# Substitutions in a minibinder against a Kitasatospora SseB domain protein

The target is an SseB protein N-terminal domain-containing protein from Kitasatospora.

Target sequence, possibly a single domain: MPGAELAERLVALHEGQIDSARVVLEFRRSAVLVPTRGGEPLAADLGGVQWLYAFTGEDALMRYAQAGELGPEVPYLTVYGWRLMDVAVPAMGVPAGVAVDVAGPAPFLLPPVRGVVPDAVAVDRG

Starting minibinder: DEGELFYKAMLGSSSLEQILKFVEFTLKILKKSPDRSEIDKKLIRYWEKVKEELKEKIKKEKQ

The two are predicted to dock like this:
Amino acid sequence: MPGAELAERLVALHEGQIDSARVVLEFRRSAVLVPTRGGEPLAADLGGVQWLYAFTGEDALMRYAQAGELGPEVPYLTVYGWRLMDVAVPAMGVPAGVAVDVAGPAPFLLPPVRGVVPDAVAVDRG
Amino acid sequence: DEGELFYKAMLGSSSLEQILKFVEFTLKILKKSPDRSEIDKKLIRYWEKVKEELKEKIKKEKQ
Repeated sequence: MPGAELAERLVALHEGQIDSARVVLEFRRSAVLVPTRGGEPLAADLGGVQWLYAFTGEDALMRYAQAGELGPEVPYLTVYGWRLMDVAVPAMGVPAGVAVDVAGPAPFLLPPVRGVVPDAVAVDRG
Repeated sequence: DEGELFYKAMLGSSSLEQILKFVEFTLKILKKSPDRSEIDKKLIRYWEKVKEELKEKIKKEKQ
């Protein structure tokens, strides 16, 4: 599994050791956990944008579940980050991004801009 | 745990001021970048625009 180091890249980003392009590349190559409810990926609405949740591992997912009082077993899908960015985000039909490892010490949001999501669904230059 | 709840609140329902704090935190992280890639610049531009829009909304709500 290439990119098993996404969690380490996120910490390095927060510490100022790497840039966000490295995180975007690593995210795309990594398998991430996407929590679901009723078979549907969980999302939040912030600022007119839908944010799909993604987690670097079960510990990160459980930290989010505990903060949100979702119970001890949260169903999830495991998908490559590139499928989220290139397939799931465009399929939302509205401006959408991905929120990674929220409720943890190194969260990062991937907004719908060119270079992060496909150009056709990016909100910049639109 | 208050730090984790803060991040969760920023993605859930939160006040305009709480969202502004999240945006300012995100910009602080991005501006630490050692080489300011083109993606860094696009992300900074995105969040700066969100920041300015939030500041205007907060200002209007105080009128």

All structures and binding outcomes here come from computed models of the complex, not from measurements.

## 1. G12R and L43D

Does the starting binder, our first parent, tolerate G12R and L43D without losing affinity?

Prediction: No, modelled affinity falls sharply, and the parent stays.

The binder's loop residue G12 only grazes target D45, but L43, in helix 3, rests against target F108 and P111. The candidate has no reliable pose. Burying a carboxylate against those nonpolar rings is a likely cause, though G12R may contribute.

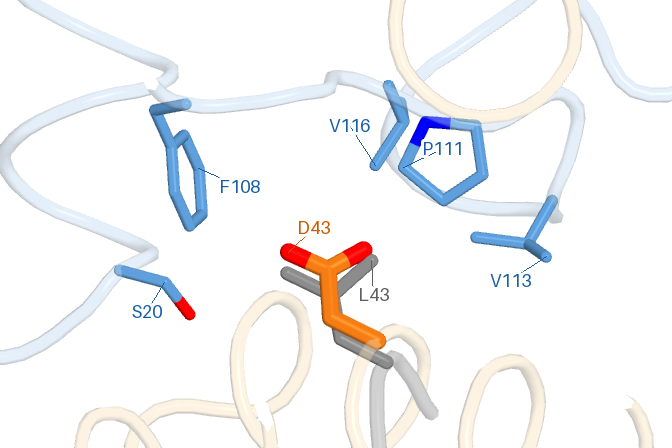
L43D laid onto the parent's pose near target F108 and P111, with the old side chain gray, the new one orange and target residues blue. Only one of the repeated predictions is pictured each time, with dashes for its possible hydrogen bonds; only those that persist from model to model count as bonds in the text.

## 2. K8Y, F25Y and P34G

Would ordering K8Y, F25Y and P34G give us a better binder?

Prediction: No, an equivalent one is expected, so we keep the parent.

In binder helix 2, Y25 packs against and hydrogen-bonds to target H14, which F25 only brushes. In the following loop, G34 gives up proline's contacts with target Q17 and I18, while S37 gains hydrogen bonds to target D19. Gains and losses may cancel. Neither residue at binder position 8 makes lasting contact.

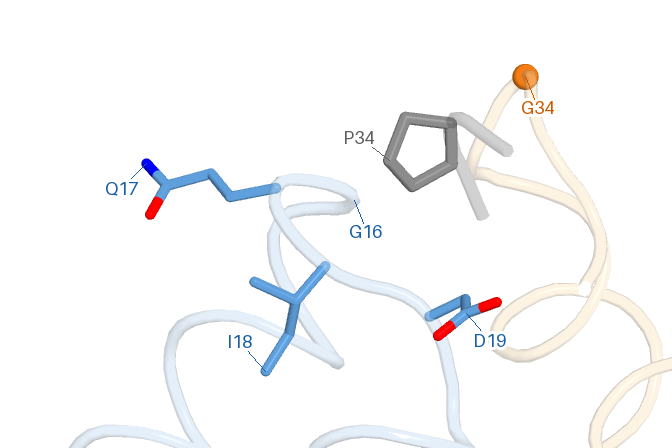
P34G beside target G16, Q17, I18 and D19.

## 3. E4V and L30V

If we introduce E4V and L30V, should the binder improve?

Prediction: No, expect no meaningful change. Neither is kept.

Binder position 4 stays off the interface. In helix 2, V30 reaches target F108 as leucine does, suggesting that a smaller hydrophobic side chain suffices.

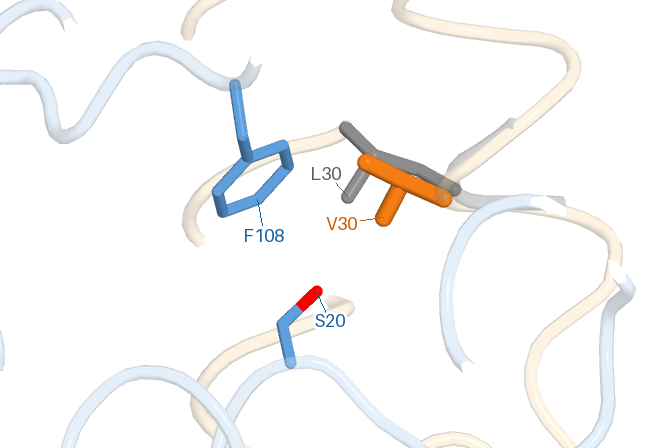
L30V beside target S20 and F108.

## 4. K32N, K42D and W47N

Judge the candidate with K32N, K42D and W47N: does binding drop?

Prediction: Yes, computed binding drops steeply, and the parent stands.

In the parent, K32 and K42 hydrogen-bond to the backbones of target H14 and R114 respectively, and W47 lies against target W51 and L109. The candidate cannot be placed with confidence. Losing tryptophan's broad nonpolar face is plausibly costly, but any of the three substitutions could be responsible.

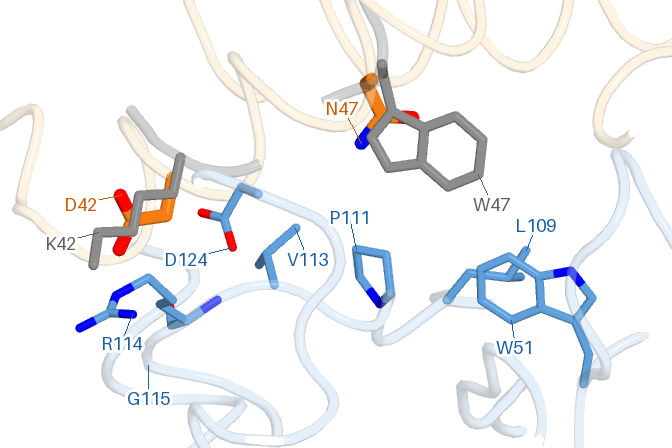
K42D and W47N laid onto the parent's pose near target W51, L109 and R114.

## 5. L5N, L11F and D40S

Are L5N, L11F and D40S tolerated without loss of affinity?

Prediction: Yes, modelled affinity is about unchanged, though none is carried forward.

Binder D40, in helix 3, hydrogen-bonds to target S20 but sits near the like charge of target D19. Neutral S40 bonds to D19 instead. Binder N5 and F11 contribute little directly. The pose shifts, with helix 1 gaining contacts as L30 leaves target F108, perhaps an even trade.

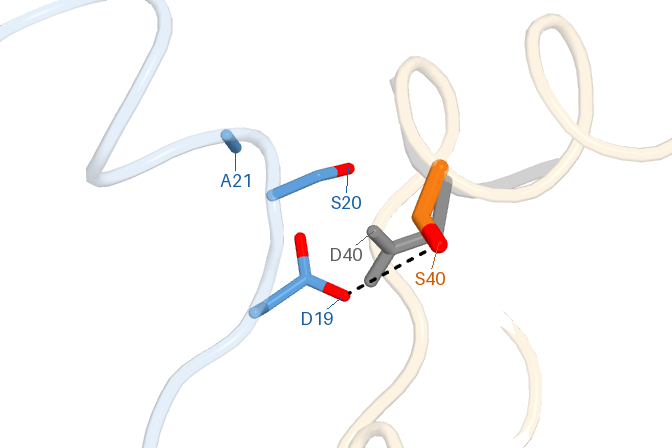
D40S beside target D19, S20 and A21.

## 6. L30K, P34W and K42I

Would an order for L30K, P34W and K42I deliver a better binder?

Prediction: No, a far worse one is expected. The parent remains.

Binder K30 only skims target F108, W34 loses proline's packing on target Q17 and I18, and I42 trades a hydrogen bond with target R114's backbone for contact with V113. Since valine is tolerated at position 30, placing a charge beside that aromatic ring is a reasonable suspect.

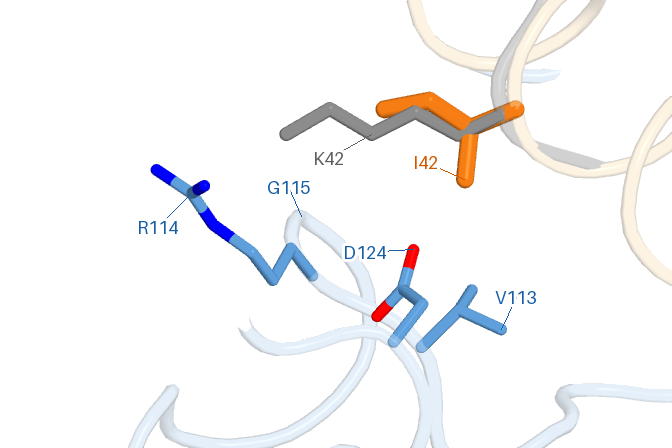
K42I beside target V113 and R114.

## 7. L30M and K42D

Should we expect improvement from introducing L30M and K42D?

Prediction: No, expect a large decline. Both are discarded.

No dependable pose emerges. Methionine keeps binder position 30 hydrophobic, and D42 might seem to relieve repulsion from target R114. However, aspartate cannot donate lysine's hydrogen bond to that residue's backbone, and target D124 lies nearby. Both candidates containing K42D fare badly, although neither isolates it.

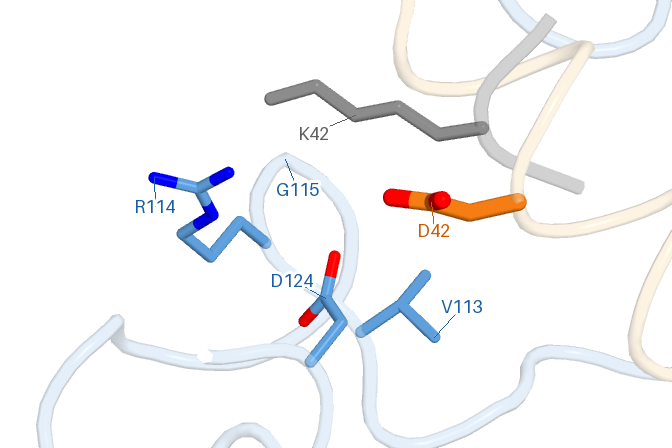
K42D with target V113, R114 and D124.

## 8. S33N and Y46F

Consider S33N with Y46F: does binding drop?

Prediction: No, computed binding holds steady, and the parent is retained.

In binder helix 3, F46 keeps tyrosine's contacts with target P111, V113 and V123 and adds V49, W51 and P112, so the hydroxyl appears dispensable. In the binder's loop, N33 touches the target only lightly, and P34 loses its packing.

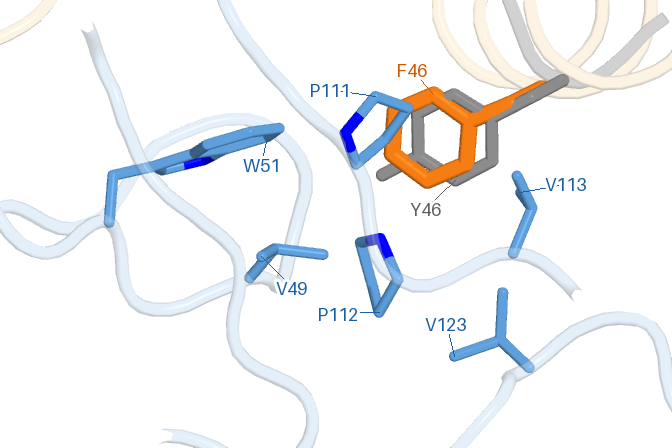
Y46F among target W51, P111, V113 and V123.

## 9. S33N, I39L and L43M

Can the binder take S33N, I39L and L43M without losing affinity?

Prediction: Yes, and modelled affinity even improves. This candidate becomes the parent.

In binder helix 3, L39 keeps target A21 and V24, leaves S20 and reaches G115 and V116. Binder M43 holds target F108 and P111 and adds S20, while N33 hydrogen-bonds to the backbone of target I18. The reshaped hydrophobic pair may fit this surface better, but the credit cannot be divided.

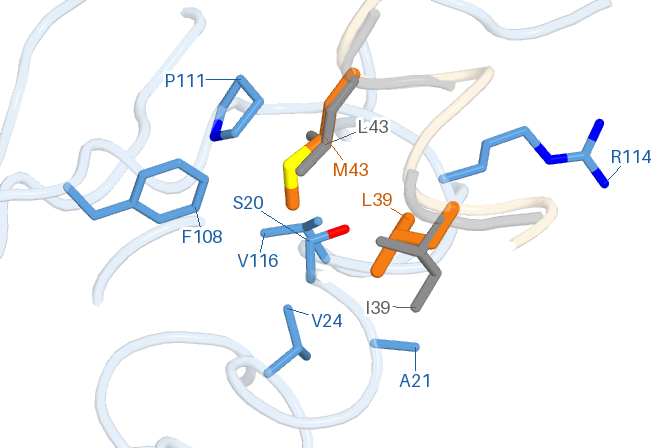
I39L and L43M among target A21, V24, F108, P111 and V116.

## 10. E2V, F6I and Y46Q

Would ordering E2V, F6I and Y46Q improve on the new parent?

Prediction: No, a much worse binder is expected, and we pass over it.

In the parent's helix 1, E2 meets target P107, and F6 covers target P107, F108 and L109. Binder Y46 occupies the nonpolar patch around target P111. Removing both aromatic rings may explain why the candidate finds no convincing pose.

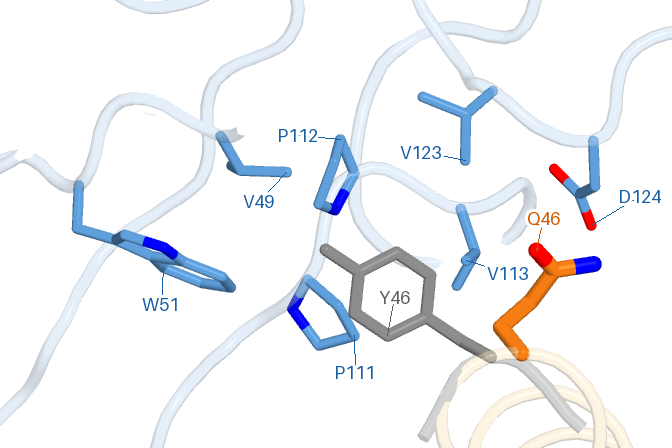
Y46Q with target W51, P111, V113 and V123.

## 11. E2L and M43S

If we make E2L and M43S, should the binder improve?

Prediction: No, expect a severe decline. The parent stays.

Again the pose is uncertain. Serine is probably too small and polar to replace binder M43 against target F108 and P111, echoing L43D, although E2L also alters a residue touching target P107.

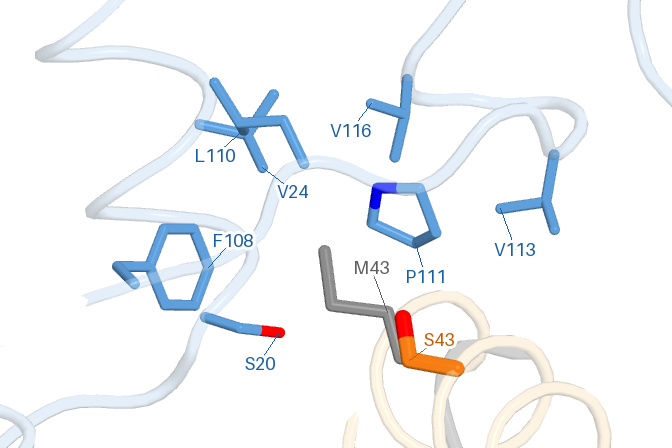
M43S with target S20, F108 and P111.

## 12. E2V, F6Y and L39D

Judge E2V, F6Y and L39D together: does binding fall?

Prediction: Yes, computed binding falls a long way, so none is kept.

Binder V2 and Y6 preserve most of the earlier contacts. D39, however, loses target A21, V24 and V116 and merely brushes R114 and G115. A short, charged side chain on this nonpolar patch is the likeliest problem.

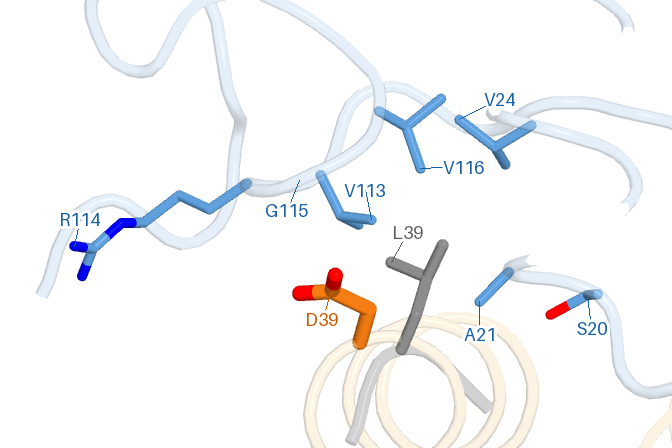
L39D near target A21, V24, G115 and V116.

## 13. E2P and F22M

Are E2P and F22M tolerated with affinity intact?

Prediction: Yes, and modelled affinity rises. Both join the parent.

Binder P2 still meets target P107, and M22, in helix 2, still meets target L46 and L109. Elsewhere, binder Y7 gains target V102, and I19 regains target L46. Proline may suit the start of helix 1, and flexible methionine may let its neighbours settle, but the contacts do not show which matters.

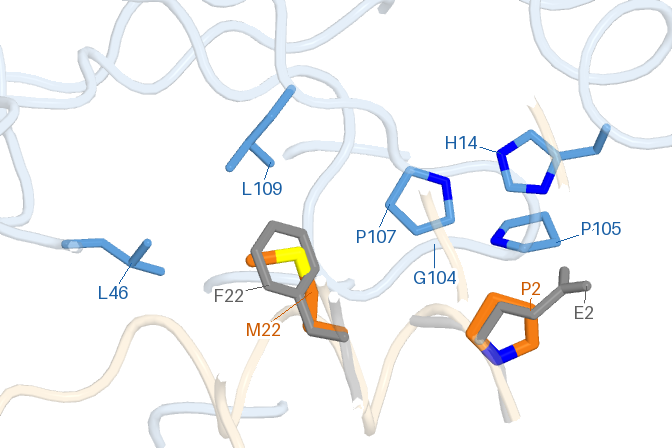
E2P and F22M with target L46, P107 and L109.

## 14. F6D, I19V and Y46L

Would we get a better binder by ordering F6D, I19V and Y46L?

Prediction: No, a far poorer one is expected. We keep the parent.

All three binder positions make nonpolar contacts in the parent: F6 with target P107 and L109, I19 with target L46, and Y46 with the patch around target P111. The candidate lacks a trustworthy pose, plausibly because it adds a charge while shrinking all three side chains.

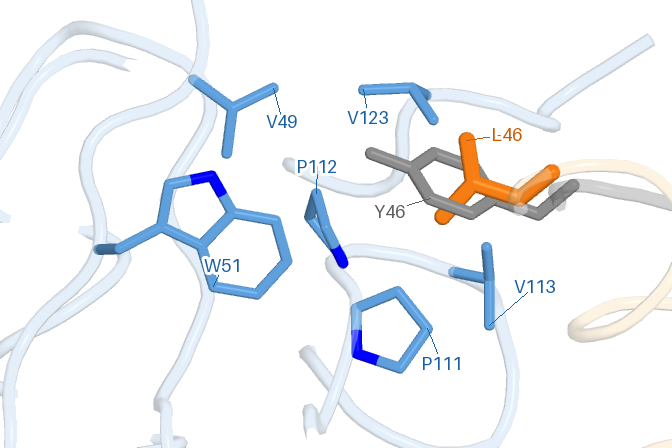
Y46L with target P111, P112, V113 and V123.

## 15. N33H, D40N and Y46F

Should introducing N33H, D40N and Y46F improve the binder?

Prediction: No, expect a decline. The parent is unchanged.

The binder docks differently: H33 lies against target R114, F46 moves to target L46 and G47, and N40 lacks aspartate's hydrogen bonds to target S20. Earlier candidates tolerate Y46F and D40S, so the contacts offer no simple cause.

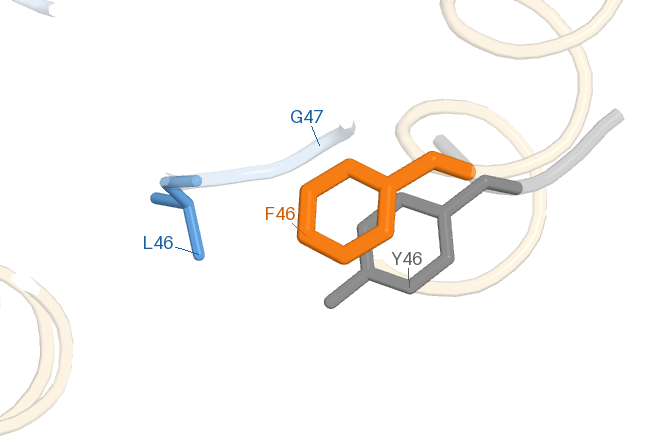
Y46F near target L46 and G47, with the parent laid onto the new pose.

## 16. A9V and L39R

Weigh up A9V with L39R: does binding drop?

Prediction: Yes, computed binding drops heavily, and both are set aside.

Neither new side chain holds a steady contact, and the pose shifts. Binder A9 is peripheral to begin with, whereas L39 fills the patch around target V24 and V116. As with aspartate, a charged residue seems poorly suited there.

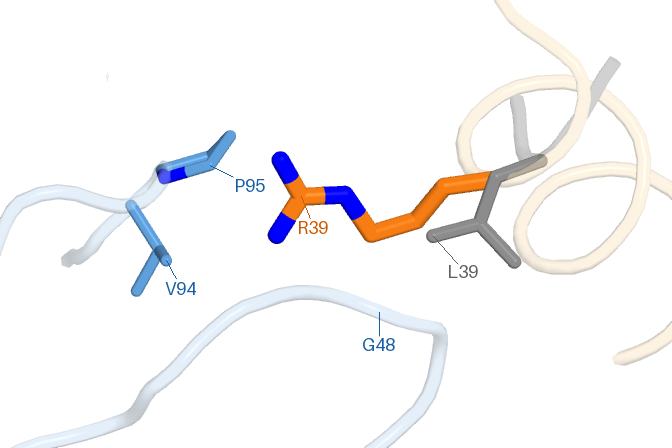
L39R with target G48, V94 and P95, the parent laid onto the new pose.

## 17. F6W, M10K and I19F

Does the binder accept F6W, M10K and I19F without losing affinity?

Prediction: No, modelled affinity is much lower. The parent stands.

Binder W6 and F19 retain their predecessors' partners. M10, in helix 1, nestles among target A44, W51, Y53, V102 and L109, and K10 keeps none of them. Lysine's charge probably resists burial in this hydrophobic pocket, though the larger rings may also disturb the fit.

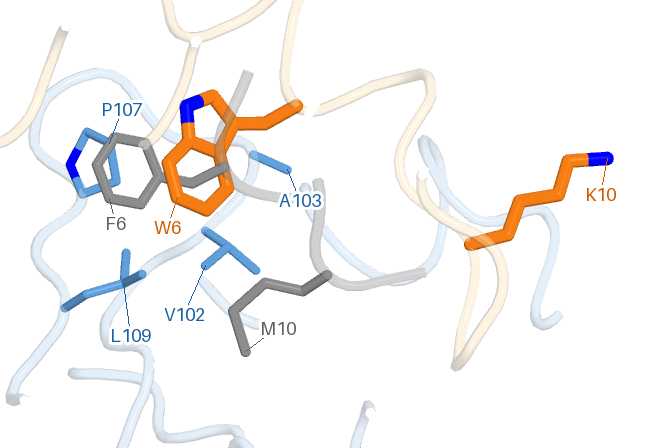
M10K and F6W near target V102, P107 and L109, with the parent laid onto the new pose.

## 18. G3A and K42R

Would ordering G3A and K42R give us a better binder?

Prediction: No, a comparable one is expected, and neither is adopted.

Binder A3 keeps glycine's backbone hydrogen bond to target G104 and adds packing there and on A103. Where the parent's K42 hardly touches, R42 hydrogen-bonds to target R114's backbone, but repulsion between the arginines may offset the gain.

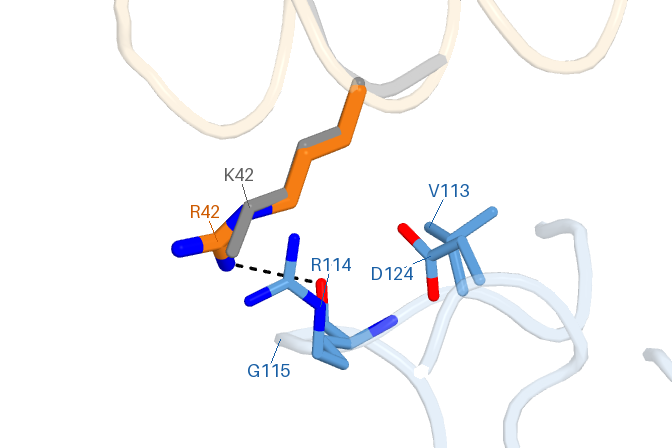
K42R beside target V113, R114 and D124.

## What the target wants

The best design is candidate 13, which carries E2P, F22M, S33N, I39L and L43M. It has a confidently modelled interface and is predicted to bind far better than the start.

Final sequence: DPGELFYKAMLGSSSLEQILKMVEFTLKILKKNPDRSELDKKMIRYWEKVKEELKEKIKKEKQ

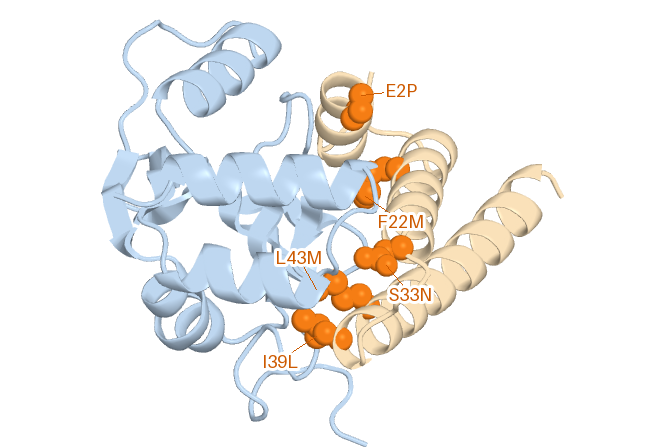
The final complex, with the target pale blue, the binder pale orange and side chains that differ from the start as orange spheres.

The predictions favor a hydrophobic face spanning all three binder helices. Helix 3 offers L39 to target A21, V24 and V116, M43 to target F108 and P111, an aromatic ring at 46 to target P111, V113 and V123, and W47 to target W51 and L109. Helix 1 sets F6 against target P107 and L109, Y7 against target Y64 and V102, and M10 into the pocket by target W51 and Y53. In helix 2, nonpolar residues at 19, 22 and 30 cover target L46, L109 and F108. Polar binder residues K32, N33 and D40 meet the target's H14 to S20 stretch.

The predictions disfavor charges at binder positions 6, 10, 30, 39 and 43, aspartate at 42, serine at 43, and loss of the rings at 6, 46 and 47. Because every candidate combines substitutions, these are inferences, best supported at positions 39, 43 and 46, where several candidates agree.